Designing a minibinder against a Burkholderiales RNA 2',3'-cyclic phosphodiesterase

Target sequence: MQTESSDGTSPARLFVGLWPDETVRDALFACAERWTWPPGARRVPRNKLHLTLFFLGAVPRERVAALEQGLALPAADGFELQLQRAEVWPNEVAVLRPLAVPPGLQLLHERLHGALAELGIAPSRERWLPHLTLARRARWAVPCDARPPIRWAVRGHALIESTPSSAYRVLREYR

Starting binder: MYDFEKYVPDFKKWKKEDLVEFAERLVKQFKNEGMDKEYIKEIIKIIMAAAKDFPDPDEIKEKLKSML

Computed backbone of the complex, before any changes:
């Protein structure tokens, strides 16, 4: 049983992302098991696998409720994400990328950008490349594409806290 | 396309056990992916060349040869 949170006055470290169900997590884990990992690679634990849409950083606790409400978007059709392309990026991060960015994912990202702006949070202007991180410190990893592609029926986004204990806590899932 | 020859790790900084495990997993991965046997042999030769930087190079070379 997890203890009570240690300090409710400290900022919440938050991100907005796509949170896989258990079936998708199993497929992602199995895919990562097919890679060849170098010593020192730090694999993302199964229960932390996700696709980040926006990293929000440290957010004052008093703002979290407004953020939860402001990230509720009008209903939209779901879409299928197909993760297949295995890559190791220059920052030594091992990722799976989609075969193609579905229009629904692009729209979701754009709408969330607008919602964050209305909440006074300036998201990064960096080019967003959708990806799911499998491991860090993975410079010498030998990638293995997902075959067949991992199909992920996305129905909405989630607001997630990265706690001081490094556990992820889902504050809200949106549909 | 993955090009192992272009991105060879600095194996001399690795523990012997890590080198052998890496090679074992790599051969298994490439066989499962249907990679050409000659390509797999070339990759093992590259790793085998690194064995000279370890205290017991003949033992490592024998282990690597056994993977083929």

All structures and outcomes here are model predictions, and none has been checked by experiment.

The first mutant combined Y2K, Q29R, F30Y and E33K, and was predicted to bind much more weakly than the starting design. The binder's Tyr2, Phe30 and Glu33 had lain along the target's Val142–Cys144 loop, while its Gln29 hydrogen-bonded to target Thr36, Val142 and Pro143. The mutant had no reliable placement. Long, positively charged side chains may suit this largely nonpolar patch poorly, but no single change could be blamed.

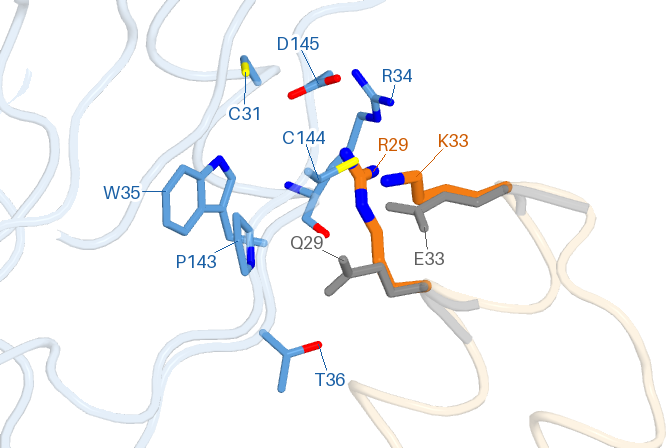
Q29R and E33K overlaid on the earlier pose near target Arg34, Thr36 and Cys144, with old side chains gray, new ones orange and target residues blue. Only one of the repeated predictions is pictured each time, with dashes for its possible hydrogen bonds; the text counts only contacts that most of the models share.

Together, F11M, K15S, R25S and L26A were predicted to make binding much tighter. Binder positions 11 and 15 had no lasting target contact before or after. In helix 2, Ser25 kept the backbone hydrogen bond that Arg25 had made to target Thr36, and added further hydrogen bonding and close contact with it. Ala26 gave up leucine's packing against target Thr36 and Val142 for a backbone hydrogen bond to Thr36. Smaller side chains may have let the helix settle closer, though the changes were not tried separately. All four entered the working design.

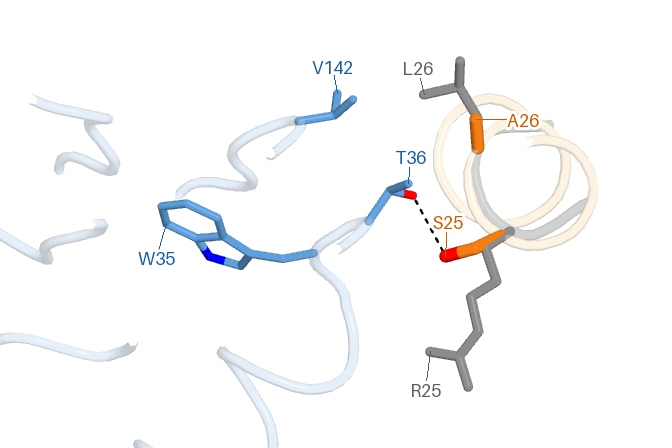
R25S and L26A beside target Trp35, Thr36 and Val142.

The combination of F4H, K6P, S25E and E33K was predicted to be very harmful. In helix 1, the binder's Phe4 had rested on target Val142 and Lys6 on target Trp140, while Glu33 in helix 2 only grazed the target. No dependable complex emerged. Proline can disrupt a helix, and glutamate may be too large for Ser25's place against target Thr36, but either explanation is an inference.

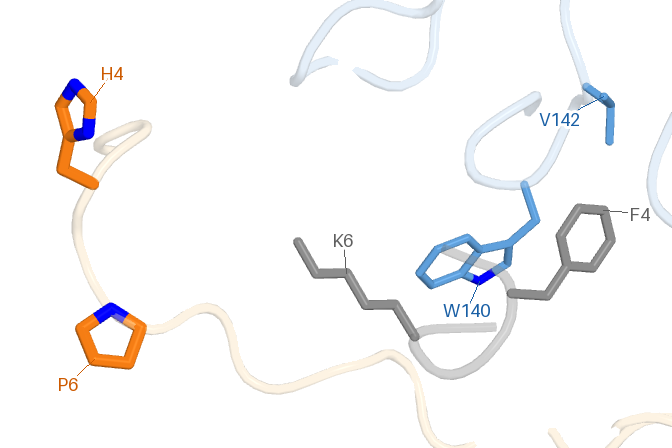
F4H and K6P overlaid on the earlier pose, with target Trp140 and Val142.

With Q29L alone, predicted binding became much weaker. The binder's Gln29 had linked two target loops, hydrogen-bonding to the side chain of Thr36 and the backbones of Thr36, Val142 and Pro143. Leucine is similar in bulk but its side chain makes no hydrogen bonds, which probably explains why the mutant could not be placed with confidence.

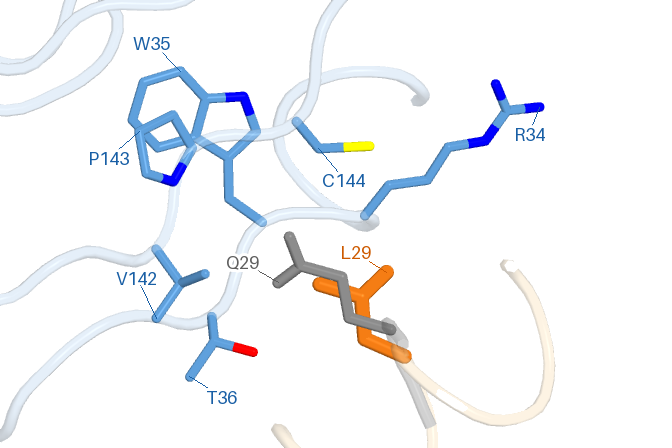
Q29L overlaid on the earlier pose, among target Trp35, Thr36, Val142 and Pro143.

A mutant carrying K6R, Y7M, D10M and Q29E was also predicted to bind far more weakly. The binder's Lys6, Tyr7 and Asp10 had all touched target Trp140. Now the binder sat differently: Arg6 brushed target Arg34 and Thr36, both methionines reached target Val142, and Glu29 left glutamine's site for a salt bridge with target Arg137. These new contacts apparently did not make up for the lost hydrogen bonds.

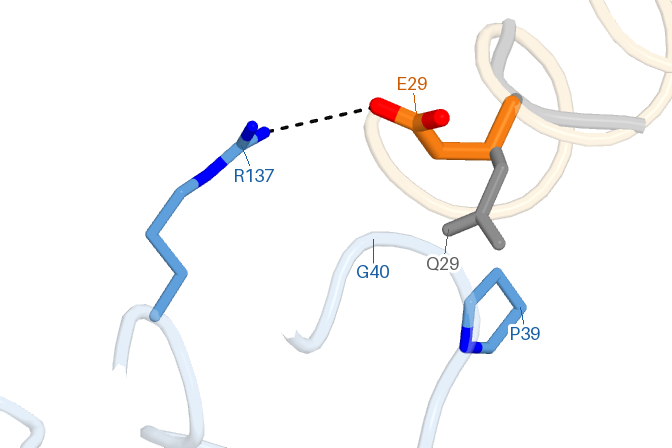
Q29E with the old binder overlaid on the new pose, near target Pro39, Gly40 and Arg137.

Y7A was predicted to tighten binding. Tyr7 in the binder's first helix had touched target Trp140 and hydrogen-bonded to the backbone of target Ala141. Alanine kept the tryptophan contact, and the binder's Tyr2 moved away from target Pro143 to meet Trp140 and take over the bond to Ala141. Binder Phe22 also reached Trp140, while Phe30 lost touch with target Val142. Removing a large ring seems to have let its neighbors gather around the tryptophan. Ala7 joined the working design.

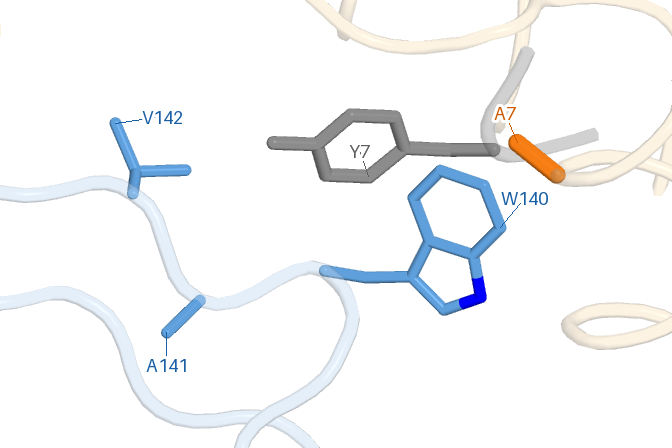
Y7A next to target Trp140, Ala141 and Val142.

The change Q29N was predicted to be harmful. Asparagine retains glutamine's amide but is one carbon shorter. It still hydrogen-bonded to target Thr36, but turned to the backbones of target Arg34 and Trp35 and lost Val142 and Pro143. Binder Phe22 also parted from target Trp140. The amide apparently needs glutamine's reach to span both loops.

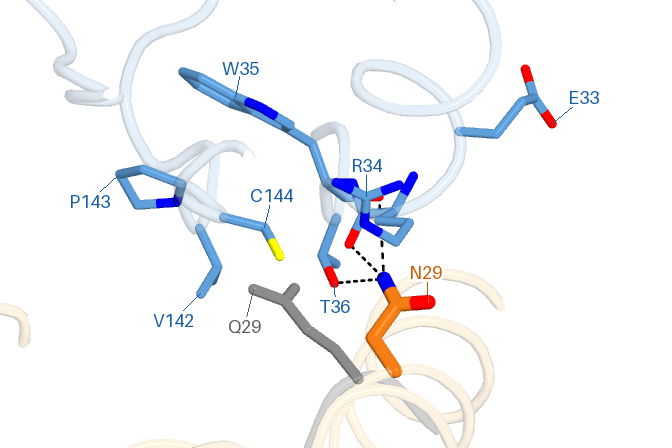
Q29N among target Arg34, Trp35, Thr36, Val142 and Pro143.

After D10W, the binder was predicted to bind much more weakly. In the working design, Asp10 on helix 1 formed a salt bridge with target Arg139 and a hydrogen bond with target Trp140. A bulky, neutral indole cannot reproduce that pairing, a likely reason the mutant had no convincing position on the target.

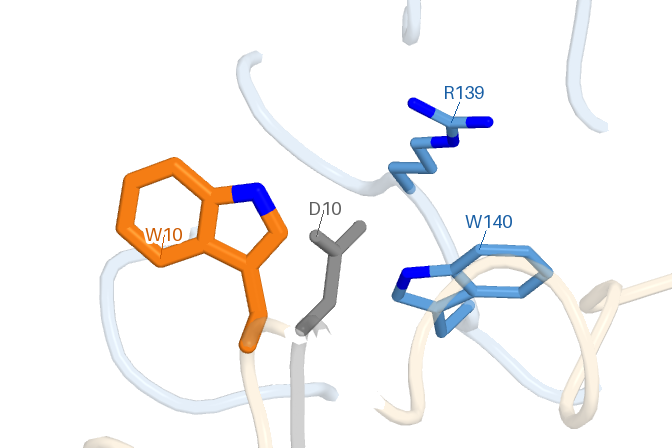
D10W overlaid on the earlier pose, beside target Arg139 and Trp140.

E33W was likewise predicted to do great harm. The binder's Glu33 by now lay against target Cys144 and formed a salt bridge with target Arg34. Tryptophan removed the negative charge and added bulk, and either could account for the absence of a well-defined complex.

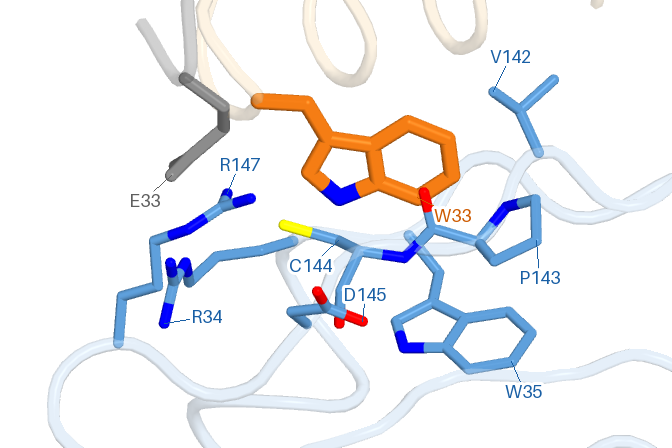
E33W overlaid on the earlier pose, near target Arg34, Cys144 and Arg147.

F22Y added just a hydroxyl group and was predicted to weaken binding greatly. Phe22, in the binder's second helix, had nestled among target Thr36, Trp37, Pro38 and Trp140. The tyrosine version could not be positioned reliably. This snug site may offer a hydroxyl neither room nor a hydrogen-bonding partner.

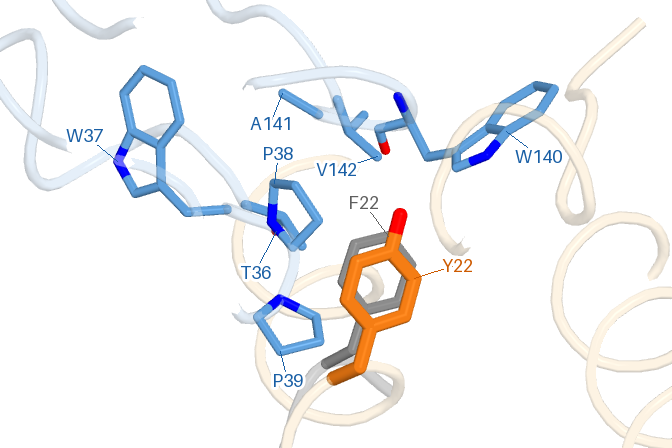
F22Y overlaid on the earlier pose, among target Thr36, Trp37, Pro38 and Trp140.

Making Y2K, A7L, Q29R and E33F at once gave a mutant predicted to bind much more weakly. It replaced the binder's Tyr2, which had hydrogen-bonded to the backbones of target Trp140 and Ala141, and put bulk back at position 7. It also removed the Gln29 amide and the charge of Glu33. With so much disturbed and no trustworthy pose, the individual effects could not be separated.

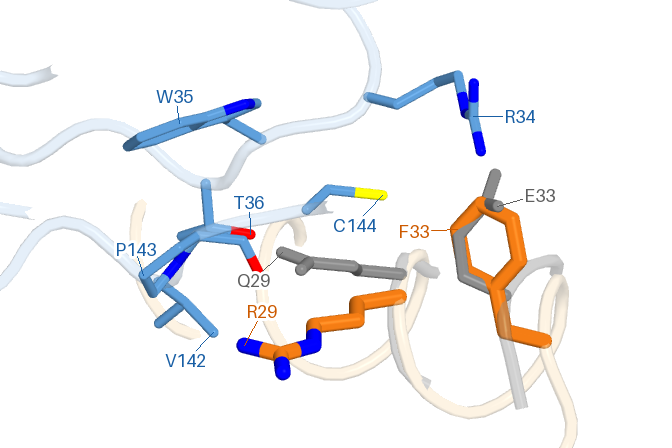
Q29R and E33F overlaid on the earlier pose, near target Arg34, Thr36, Val142 and Cys144.

F54K was predicted to be helpful. Neither phenylalanine nor lysine at this binder loop position made lasting contact with the target, so the contacts do not explain the gain. Lysine may simply suit the binder's own surface better. It was kept in the working design.

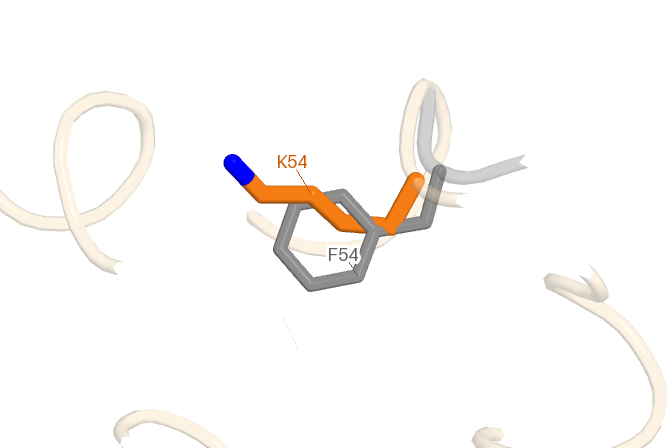
F54K, with no target residue close enough to be drawn.

For D18F, S25T, A26G and E33D together, the prediction was much weaker binding. In the binder's second helix, Asp18 had touched target Pro39, Ser25 and Ala26 had bonded to target Thr36, and Glu33 had paired with target Arg34 and made a backbone hydrogen bond to target Arg147. The mutant's placement was uncertain. Glycine and threonine tend to destabilize helices, and aspartate has less reach than glutamate, so several causes are plausible.

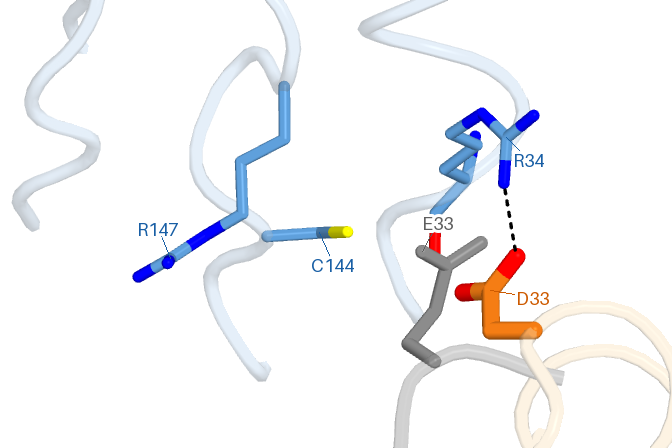
E33D with target Arg34, Cys144 and Arg147.

On its own, Q29E was predicted to be very harmful, and it yielded no dependable pose. Glutamate has nearly the shape of the binder's Gln29, but it is charged and its side chain cannot donate hydrogen bonds. The target's backbone carbonyls around Thr36, Val142 and Pro143 probably need a donor. Alongside the leucine and asparagine results, this suggests that both length and amide chemistry matter here.

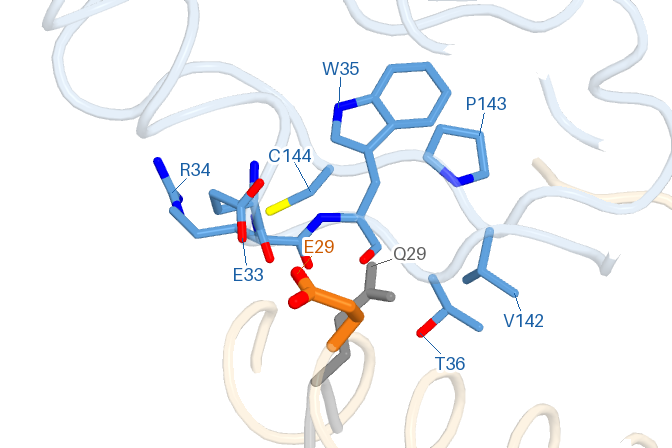
Q29E overlaid on the earlier pose, among target Trp35, Thr36, Val142 and Pro143.

The W14I mutant was predicted to bind far more weakly. Trp14, in a binder loop, had covered target Pro38 and Pro39, whereas isoleucine reached only Pro39. The binder shifted, losing the hydrogen bond from its Asp10 to target Trp140 and the salt bridge from its Glu33 to target Arg34. A broad aromatic face stacks well against prolines and may have steadied the whole interface.

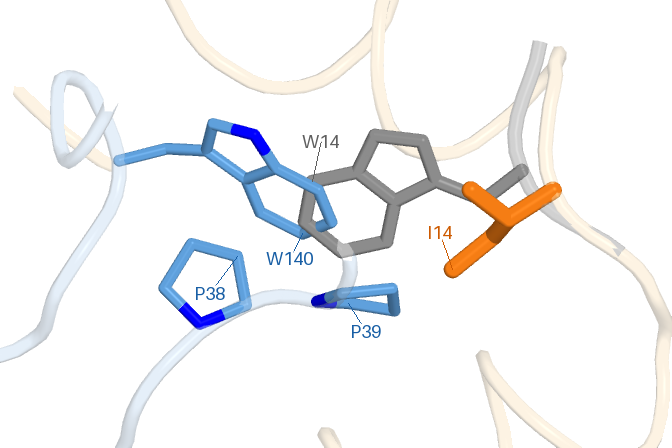
W14I beside target Pro38, Pro39 and Trp140.

The best design overall carried Y7A, F11M, K15S, R25S, L26A and F54K. It had a confidently modelled interface and was predicted to bind much more tightly than the starting design.

Final binder: MYDFEKAVPDMKKWSKEDLVEFAESAVKQFKNEGMDKEYIKEIIKIIMAAAKDKPDPDEIKEKLKSML

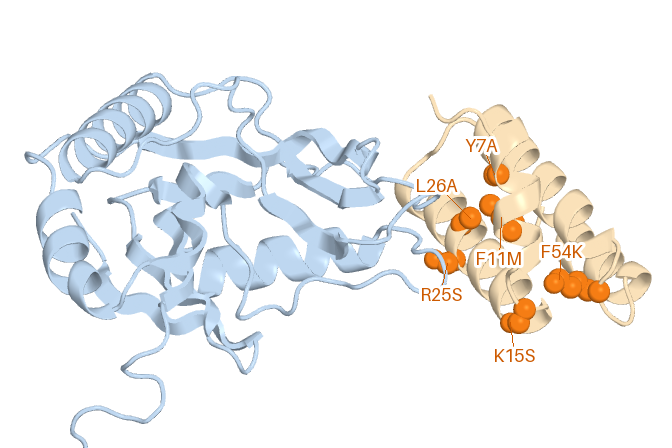
The final complex, with the target pale blue, the binder pale orange and side chains that differ from the start shown as orange spheres.

For this target, the predictions favor a binder that engages both the Arg34–Pro39 stretch and the Arg139–Cys144 loop. Glutamine at binder position 29 links the two through hydrogen bonds. Phenylalanine at 22 fits between target Pro38 and Trp140, and tryptophan at 14 covers the pair of prolines. The acidic binder residues Asp10 and Glu33 meet target Arg139 and Arg34, respectively.

The predictions also favor small side chains in close quarters. Alanine at binder position 7 appears to leave room for Tyr2 at target Trp140. Serine at 25 and alanine at 26 sit well against target Thr36, although their evidence comes from a combined mutant. Lysine at 54 is favored for reasons the interface does not reveal. The changes to avoid are a shorter, nonpolar or charged side chain at 29, a hydroxyl on the ring at 22, a smaller aliphatic residue at 14, and bulky aromatics in place of the acids at 10 and 33.